The target surface that this minibinder covers is made mostly of loops, bordered by short stretches of strand and helix. It belongs to a Moraxellaceae protein annotated as S-adenosylhomocysteine hydrolase, and the sequence may represent just one domain. All structures and binding effects here are computed, and only experiments could confirm them.

Target: MMKSNTVEDSIRRSIARRNCEVILRGDLKDFGSDKQIGRALNNLCERKKIVRIGRGVYARAIVNPISGAVVPEKGLNTLKEALKRLGVEVGLSIAEQENNMGKTTQVPTGRTVAVKGRVTRKLGYNGIYLNYERVNSATV

Starting binder: SELEKIIALLKKNFGKYVSEREAREAARFILKIMKRKGPLTDKQILQVGYYDHNFPPYPYANQ

Computed backbone of the complex, before any changes:
């Protein structure tokens, strides 16, 4: 039986078993002191088990066999899940709404996520970050 | 050119969520991989767009 005598090993095992790939630093308080948790998260990033996608926000990682890059398990969907876990309501962008109506063949979108309210969080990895489009729609 | 072929492939498959600028950025990155590892298949190119460049889920809407 393997004994987990370290904060890092306990966090690693917990992360591996979770249903959600997004890990918030604030959810790890029971594993140790803040300093121990920070060190453990840094080490897990170096070991390519997780990737930091924002301040206090991590995700289970894979190593892309084609590029060698350490990336979140579900790419953009991981970042959208992180937004939801942070309490950000995600909606349809204006471009998505117009496309759903069949009015355009090409819209200037990209890595843009429609959000309700002001979002100042920088979420991304490897230098590629989300762009936010603020929307006021109560429902879509 | 090889760059333009890659750009066209990315835009075709990631469609309305990928701008020309974003496709070109990804295509340059992919060319660097190809210089290092040799030719990549279309599926491999699209996989890099999905994972490394945060493009929308390839291609469950387009297959």
């Amino acid at each position: 039986m393997m004994k987990s005598n370290t904060v890092e090993d306990s966090i690693r095992r917990s992360i591996a078993r979770r249903n959600c790939e997004v890990i918030l630093r604030g959810d790890l308080k029971d594993f140790g002191s803040d300093k121990q948790i920070g060190r453990a998260l840094n080490n897990l990033c170096e070991r390519k088990k997780i990737v930091r996608i924002g301040r206090g926000v991590y995700a289970r990682a894979i190593v892309n066999p084609i590029s060698g890059a350490v990336v979140p398990e579900k790419g953009l969907n991981t970042l959208k899940e992180a937004l939801k876990r942070l309490g950000v309501e995600v909606g349809l962008s204006i471009a998505e709404q117009e496309n759903n109506m069949g009015k355009t063949t090409q819209v200037p979108t990209g890595r843009t996520v429609a959000v309700k309210g002001r979002v100042t969080r920088k979420l991304g990895y490897n230098g590629i970050y989300l762009n936010y489009e603020r929307v006021n729609s109560a429902t879509v | 050119s090889e760059l333009e072929k890659i750009i066209a492939l990315l835009k075709k498959n990631f469609g309305k969520y990928v701008s020309e600028r974003e496709a070109r950025e990804a295509a340059r990155f992919i060319l660097k991989i190809m210089k290092r590892k040799g030719p990549l298949t279309d599926k491999q190119i699209l996989q890099v767009g999905y994972y490394d460049h945060n493009f929308p889920p390839y291609p469950y809407a387009n297959q």

At the start, the binder's second and third helices gather around the target's N64, I66 and S67. Binder Y51 lies against target I62 and V71, while binder E22 and E25 form salt bridges with target R111. Each mutant is made from, and compared with, the best design so far, called the incumbent.

What does K16->R do to a binder loop that only grazes target N99 and V107?

Result: It is predicted to weaken binding greatly, and the binder can no longer be placed reliably. The charge is unchanged, and such faint contacts do not explain the loss.

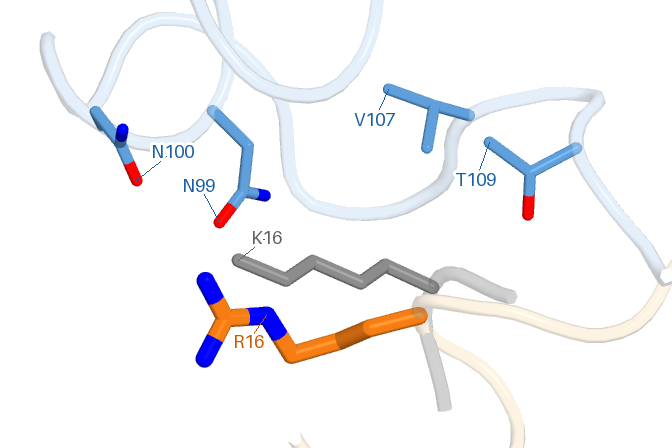
K16->R is overlaid on the incumbent's pose near target N99 and V107, with the old side chain gray, the new one orange and target residues blue. Throughout, dashed lines are the polar contacts of just the one model drawn; a bond that most other predictions lack is treated as absent in the text.

Binder Q47, in the third helix, hydrogen-bonds to target N64 and touches I66. What follows from Q47->A?

Result: The modelled interface deteriorates sharply, leaving no trustworthy arrangement. Alanine cannot make the side-chain hydrogen bond and offers I66 less surface, either of which may matter.

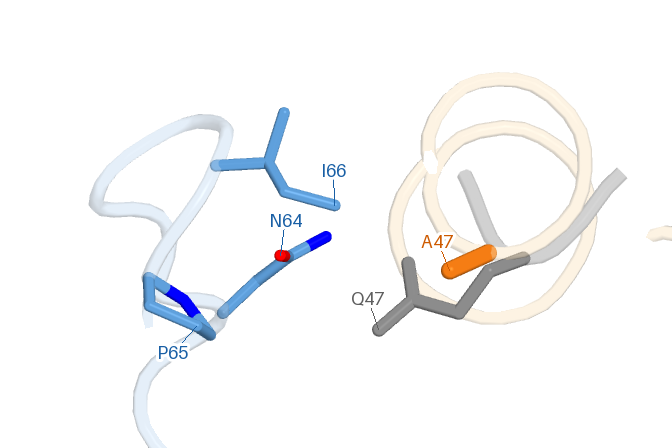
Q47->A is shown beside target N64, P65 and I66.

How does K37->M fare, where the second helix hydrogen-bonds to the backbone of target P65 and I66?

Result: It is computed to be strongly unfavorable, and the docking becomes uncertain. Methionine has similar reach but no amino group to offer backbone carbonyls, a likely cause.

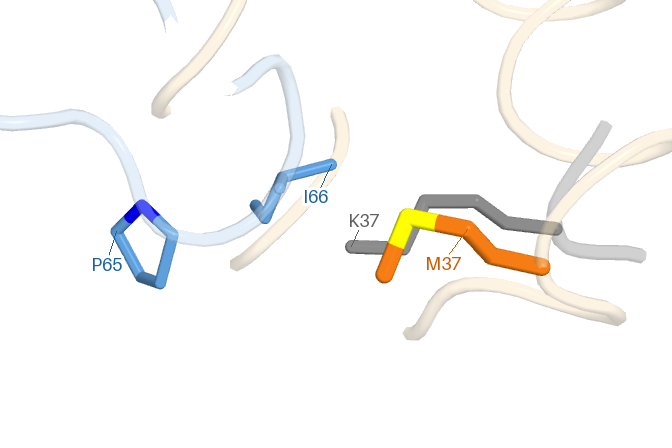
K37->M appears with target P65 and I66.

Binder V48 rests against target I66 from the third helix. What about V48->A?

Result: This is expected to hurt badly, and no dependable complex emerges. Valine's branched side chain probably gives I66 a nonpolar cover that alanine is too small to supply.

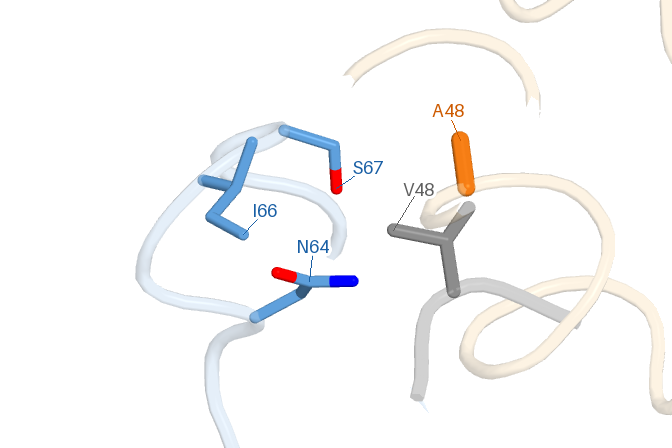
V48->A is drawn near target N64, I66 and S67.

In the binder's second helix, E25 pairs with target R111, I33 touches target S67, and R36 hydrogen-bonds to that serine's backbone. What happens with E25->D, I33->M and R36->Y together?

Result: The trio is predicted to be very harmful, leaving the binder's position unresolved. A shorter acid, a reshaped nonpolar contact or the missing arginine could each contribute, but none is isolated.

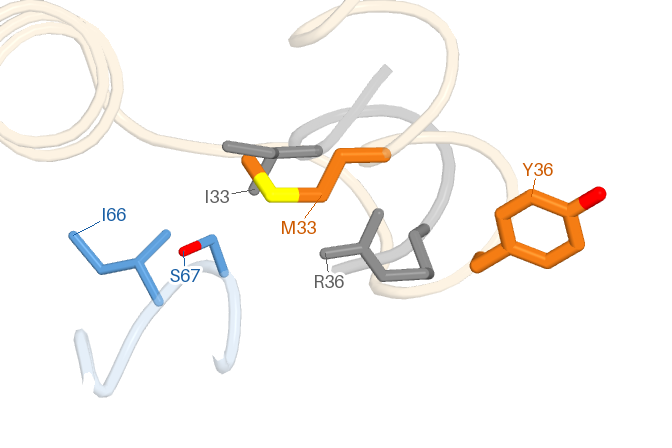
I33->M and R36->Y are shown with target I66 and S67.

What comes of Q47->N, which shortens the binder amide that meets target N64 and I66?

Result: It is predicted to weaken binding. N47 keeps both contacts, though binder N54 loses touch with target R111. The retained amide may be why it suffers less than alanine, while glutamine's length seems to fit best.

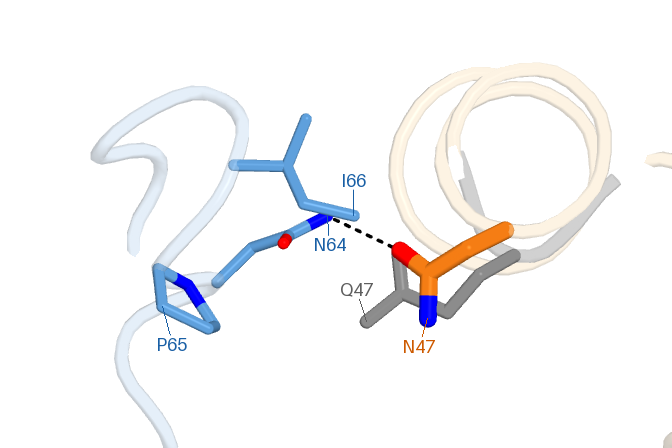
Q47->N sits beside target N64, P65 and I66.

Binder Q44, also in the third helix, leans on target I66. How does Q44->R turn out?

Result: The modelled interface deteriorates severely, with no convincing placement of the binder. A longer, charged side chain may be a poor neighbor for the nonpolar isoleucine.

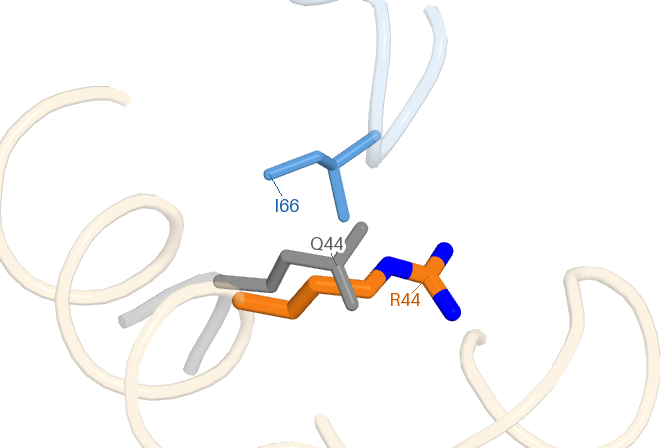
Q44->R is overlaid on the incumbent's pose beside target I66.

What is the effect of Y50->R, where a third-helix tyrosine hydrogen-bonds to the backbone of target K74?

Result: It is expected to hurt greatly, and the binding mode is left in doubt. Losing the ring or bringing positive charge near K74 could be responsible.

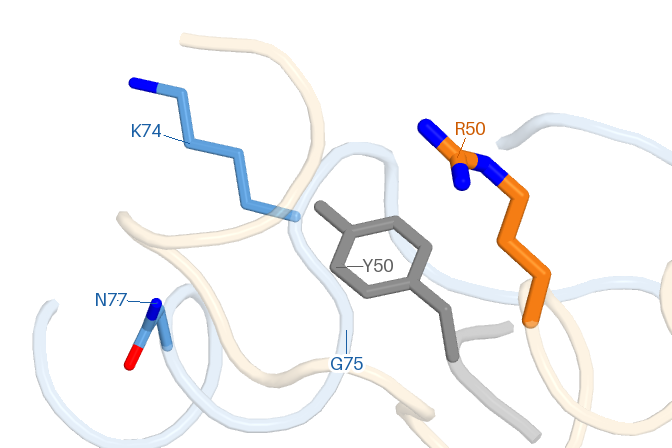
Y50->R appears near target K74, G75 and N77.

Binder F29, in the second helix, lies against target S67. What does F29->K bring?

Result: It is predicted to strengthen binding, and this mutant replaces the starting design as the incumbent. K29 has no lasting target contact, but the backbone of binder D52 gains a hydrogen bond to target N126. A flexible, polar residue may suit this spot better than a hydrophobic ring.

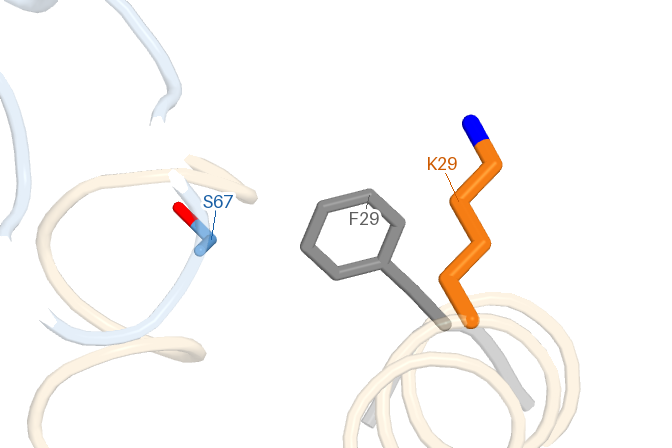
F29->K is drawn with target S67.

Binder loop residue K16 brushes target N99, Q106 and V107, binder S19 brushes target P108, and binder Y50 bonds to the target's K74 backbone. How do K16->W, S19->T and Y50->N fare together?

Result: The combination is computed to be unfavorable. W16 only skims target V107 through T109, T19 holds no regular contact, and N50 grazes target Y125 without the K74 bond. Removing the tyrosine is a plausible cause, though its share cannot be separated.

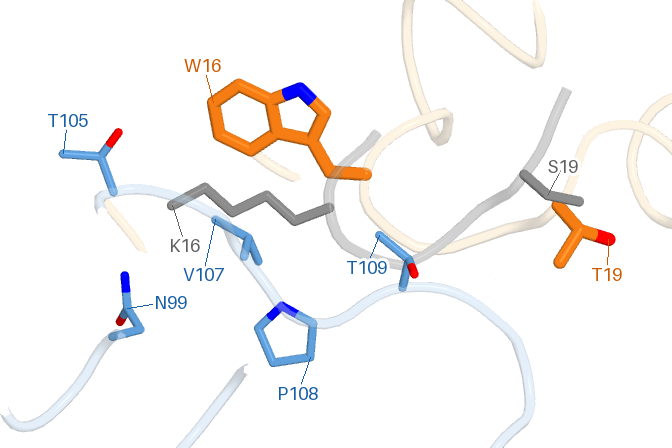
K16->W and S19->T are shown near target V107, P108 and T109.

In the same binder loop, Y17 touches target P108 and shares a backbone-to-backbone hydrogen bond with G110. What about Y17->K?

Result: It is predicted to be harmless but no improvement, so the incumbent keeps Y17. The G110 bond survives, and binder E22 gains contact with target T109. A bond between backbones needs no particular side chain, which probably explains the tolerance.

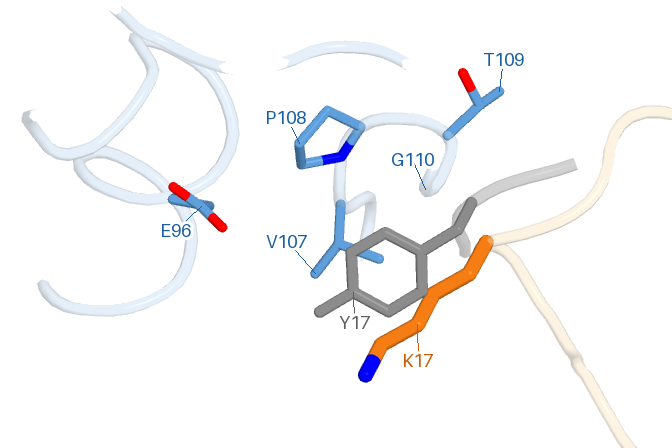
Y17->K lies alongside target P108, T109 and G110.

What happens when Q47->Y puts a ring in place of the binder amide that bonds to target N64 and touches I66?

Result: The substitution is expected to hurt severely. Y47 still touches both residues but loses the hydrogen bond, suggesting that bulk cannot replace a well-placed amide.

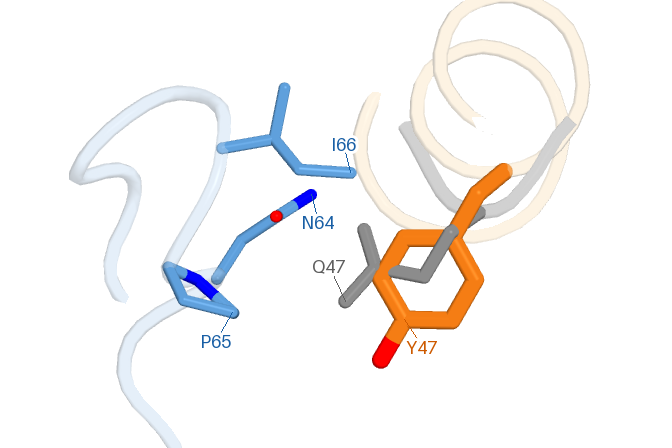
Q47->Y is shown with target N64, P65 and I66.

Binder E25 now has no consistent target partner. Binder H53, ending the third helix, touches target I128 and bonds through its own backbone to R111, while binder N54 in the following loop touches and hydrogen-bonds to target Y125. What do E25->Y, H53->N and N54->A do together?

Result: The modelled interface improves greatly, and all three substitutions pass into the new incumbent. Y25 now meets target I128, N53 keeps the backbone bond to R111, and A54 nestles against target L76 and Y125. Better nonpolar fit on this patch is a likely reason, though no single substitution can claim the gain.

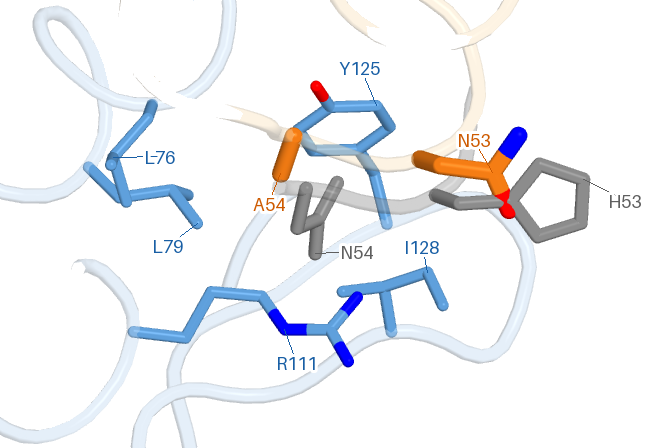
N54->A and H53->N appear among target L76, R111, Y125 and I128.

How does Y50->F, which removes only a hydroxyl, affect a binder residue hydrogen-bonded to the backbone of target K74?

Result: It is computed to be roughly neutral and is not carried forward. F50 rests against K74 without the bond, and the bonds from binder K37 to target P65 and binder D52 to target N126 also disappear. The ring therefore seems more important than the hydroxyl.

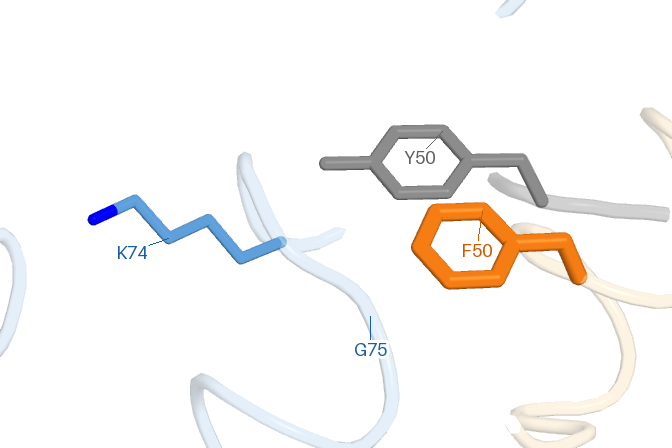
Y50->F is drawn beside target K74 and G75.

Binder A54 sits against target L76 and Y125. What follows from A54->G?

Result: It is predicted to weaken binding sharply. G54 makes only glancing contacts, binder P56 leaves target L76, and binder Y17 loses its backbone bond to target G110. Alanine's methyl probably fills a small nonpolar space, and glycine may also loosen the loop.

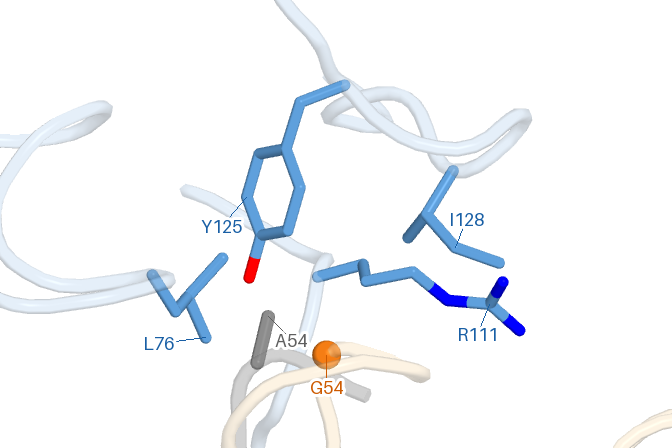
A54->G is shown among target L76, R111, Y125 and I128.

In the incumbent, binder K29 now bonds to the backbone of target N126, loop residue L40 touches target I66, and Y50 bonds to the target's K74 backbone. What comes of K29->T, L40->I and Y50->D?

Result: The set is predicted to be very harmful, and no reliable docking is found. Threonine may fall short of N126, isoleucine may fit differently against I66, and aspartate lacks the ring, but the blame cannot be apportioned.

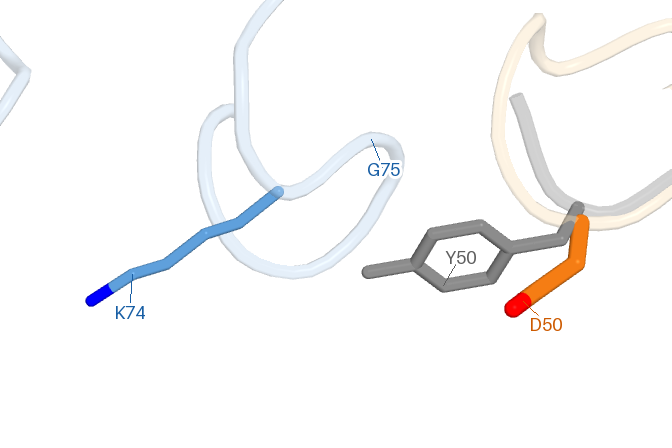
Y50->D is overlaid on the incumbent's pose near target K74 and G75.

Binder K37 bonds to the backbone of target P65 and I66, binder V48 touches I66, and binder Y50 bonds to target K74. How does a mutant with K37->E, V48->G and Y50->F fare?

Result: It is computed to be highly unfavorable, with the binder's placement uncertain. Since Y50->F alone changes little, the charge reversal and the lost valine are the likelier causes, in line with the earlier mutants at those positions.

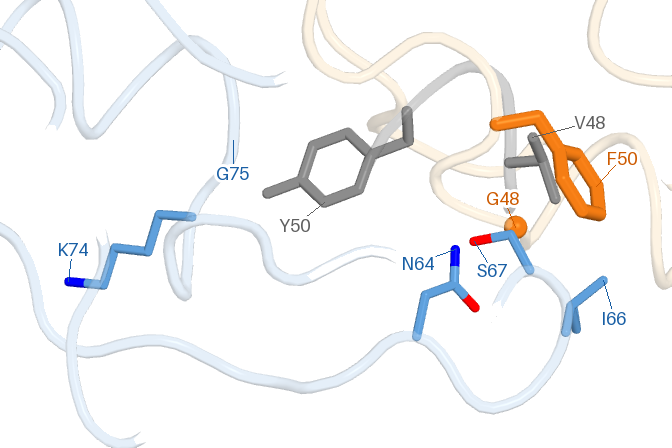
Y50->F and V48->G appear with target N64, I66, S67 and K74.

The best design overall carries E25->Y, F29->K, H53->N and N54->A, and its modelled interface is far better than that of the start.

Final binder: SELEKIIALLKKNFGKYVSEREARYAARKILKIMKRKGPLTDKQILQVGYYDNAFPPYPYANQ

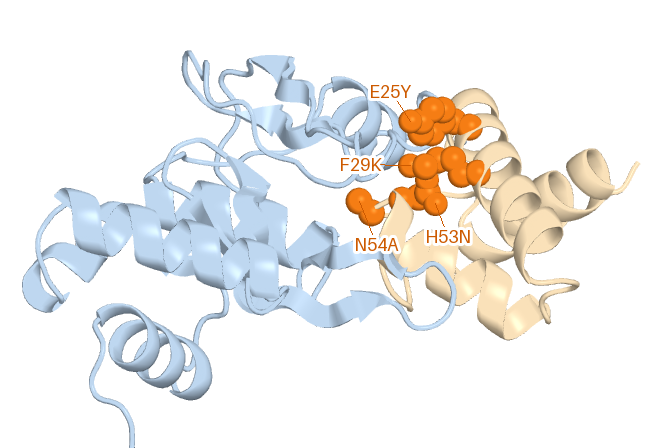
The whole final complex shows the target in pale blue and the binder in pale orange, with side chains that differ from the start as orange spheres.

The predictions favor a binder that encloses target I66 and hydrogen-bonds to the polar groups around it. On the binder, that means lysine at 37 for the target backbone, glutamine at 47 for N64, and V48 and Q44 against the isoleucine itself. Shrinking 47 or 48, putting a ring at 47, removing the amino group at 37 or placing arginine at 44 is expected to hurt.

At target L76, Y125 and I128, the predictions favor binder Y25, N53 and A54 as a set, with a methyl at 54 much preferred to glycine. Binder position 50 appears to need an aromatic ring beside target K74, with or without the hydroxyl, and position 29 does better with lysine than phenylalanine. Binder position 17 holds target G110 through its backbone and accepts lysine, whereas arginine at the neighboring position 16 is best avoided despite how little that position touches.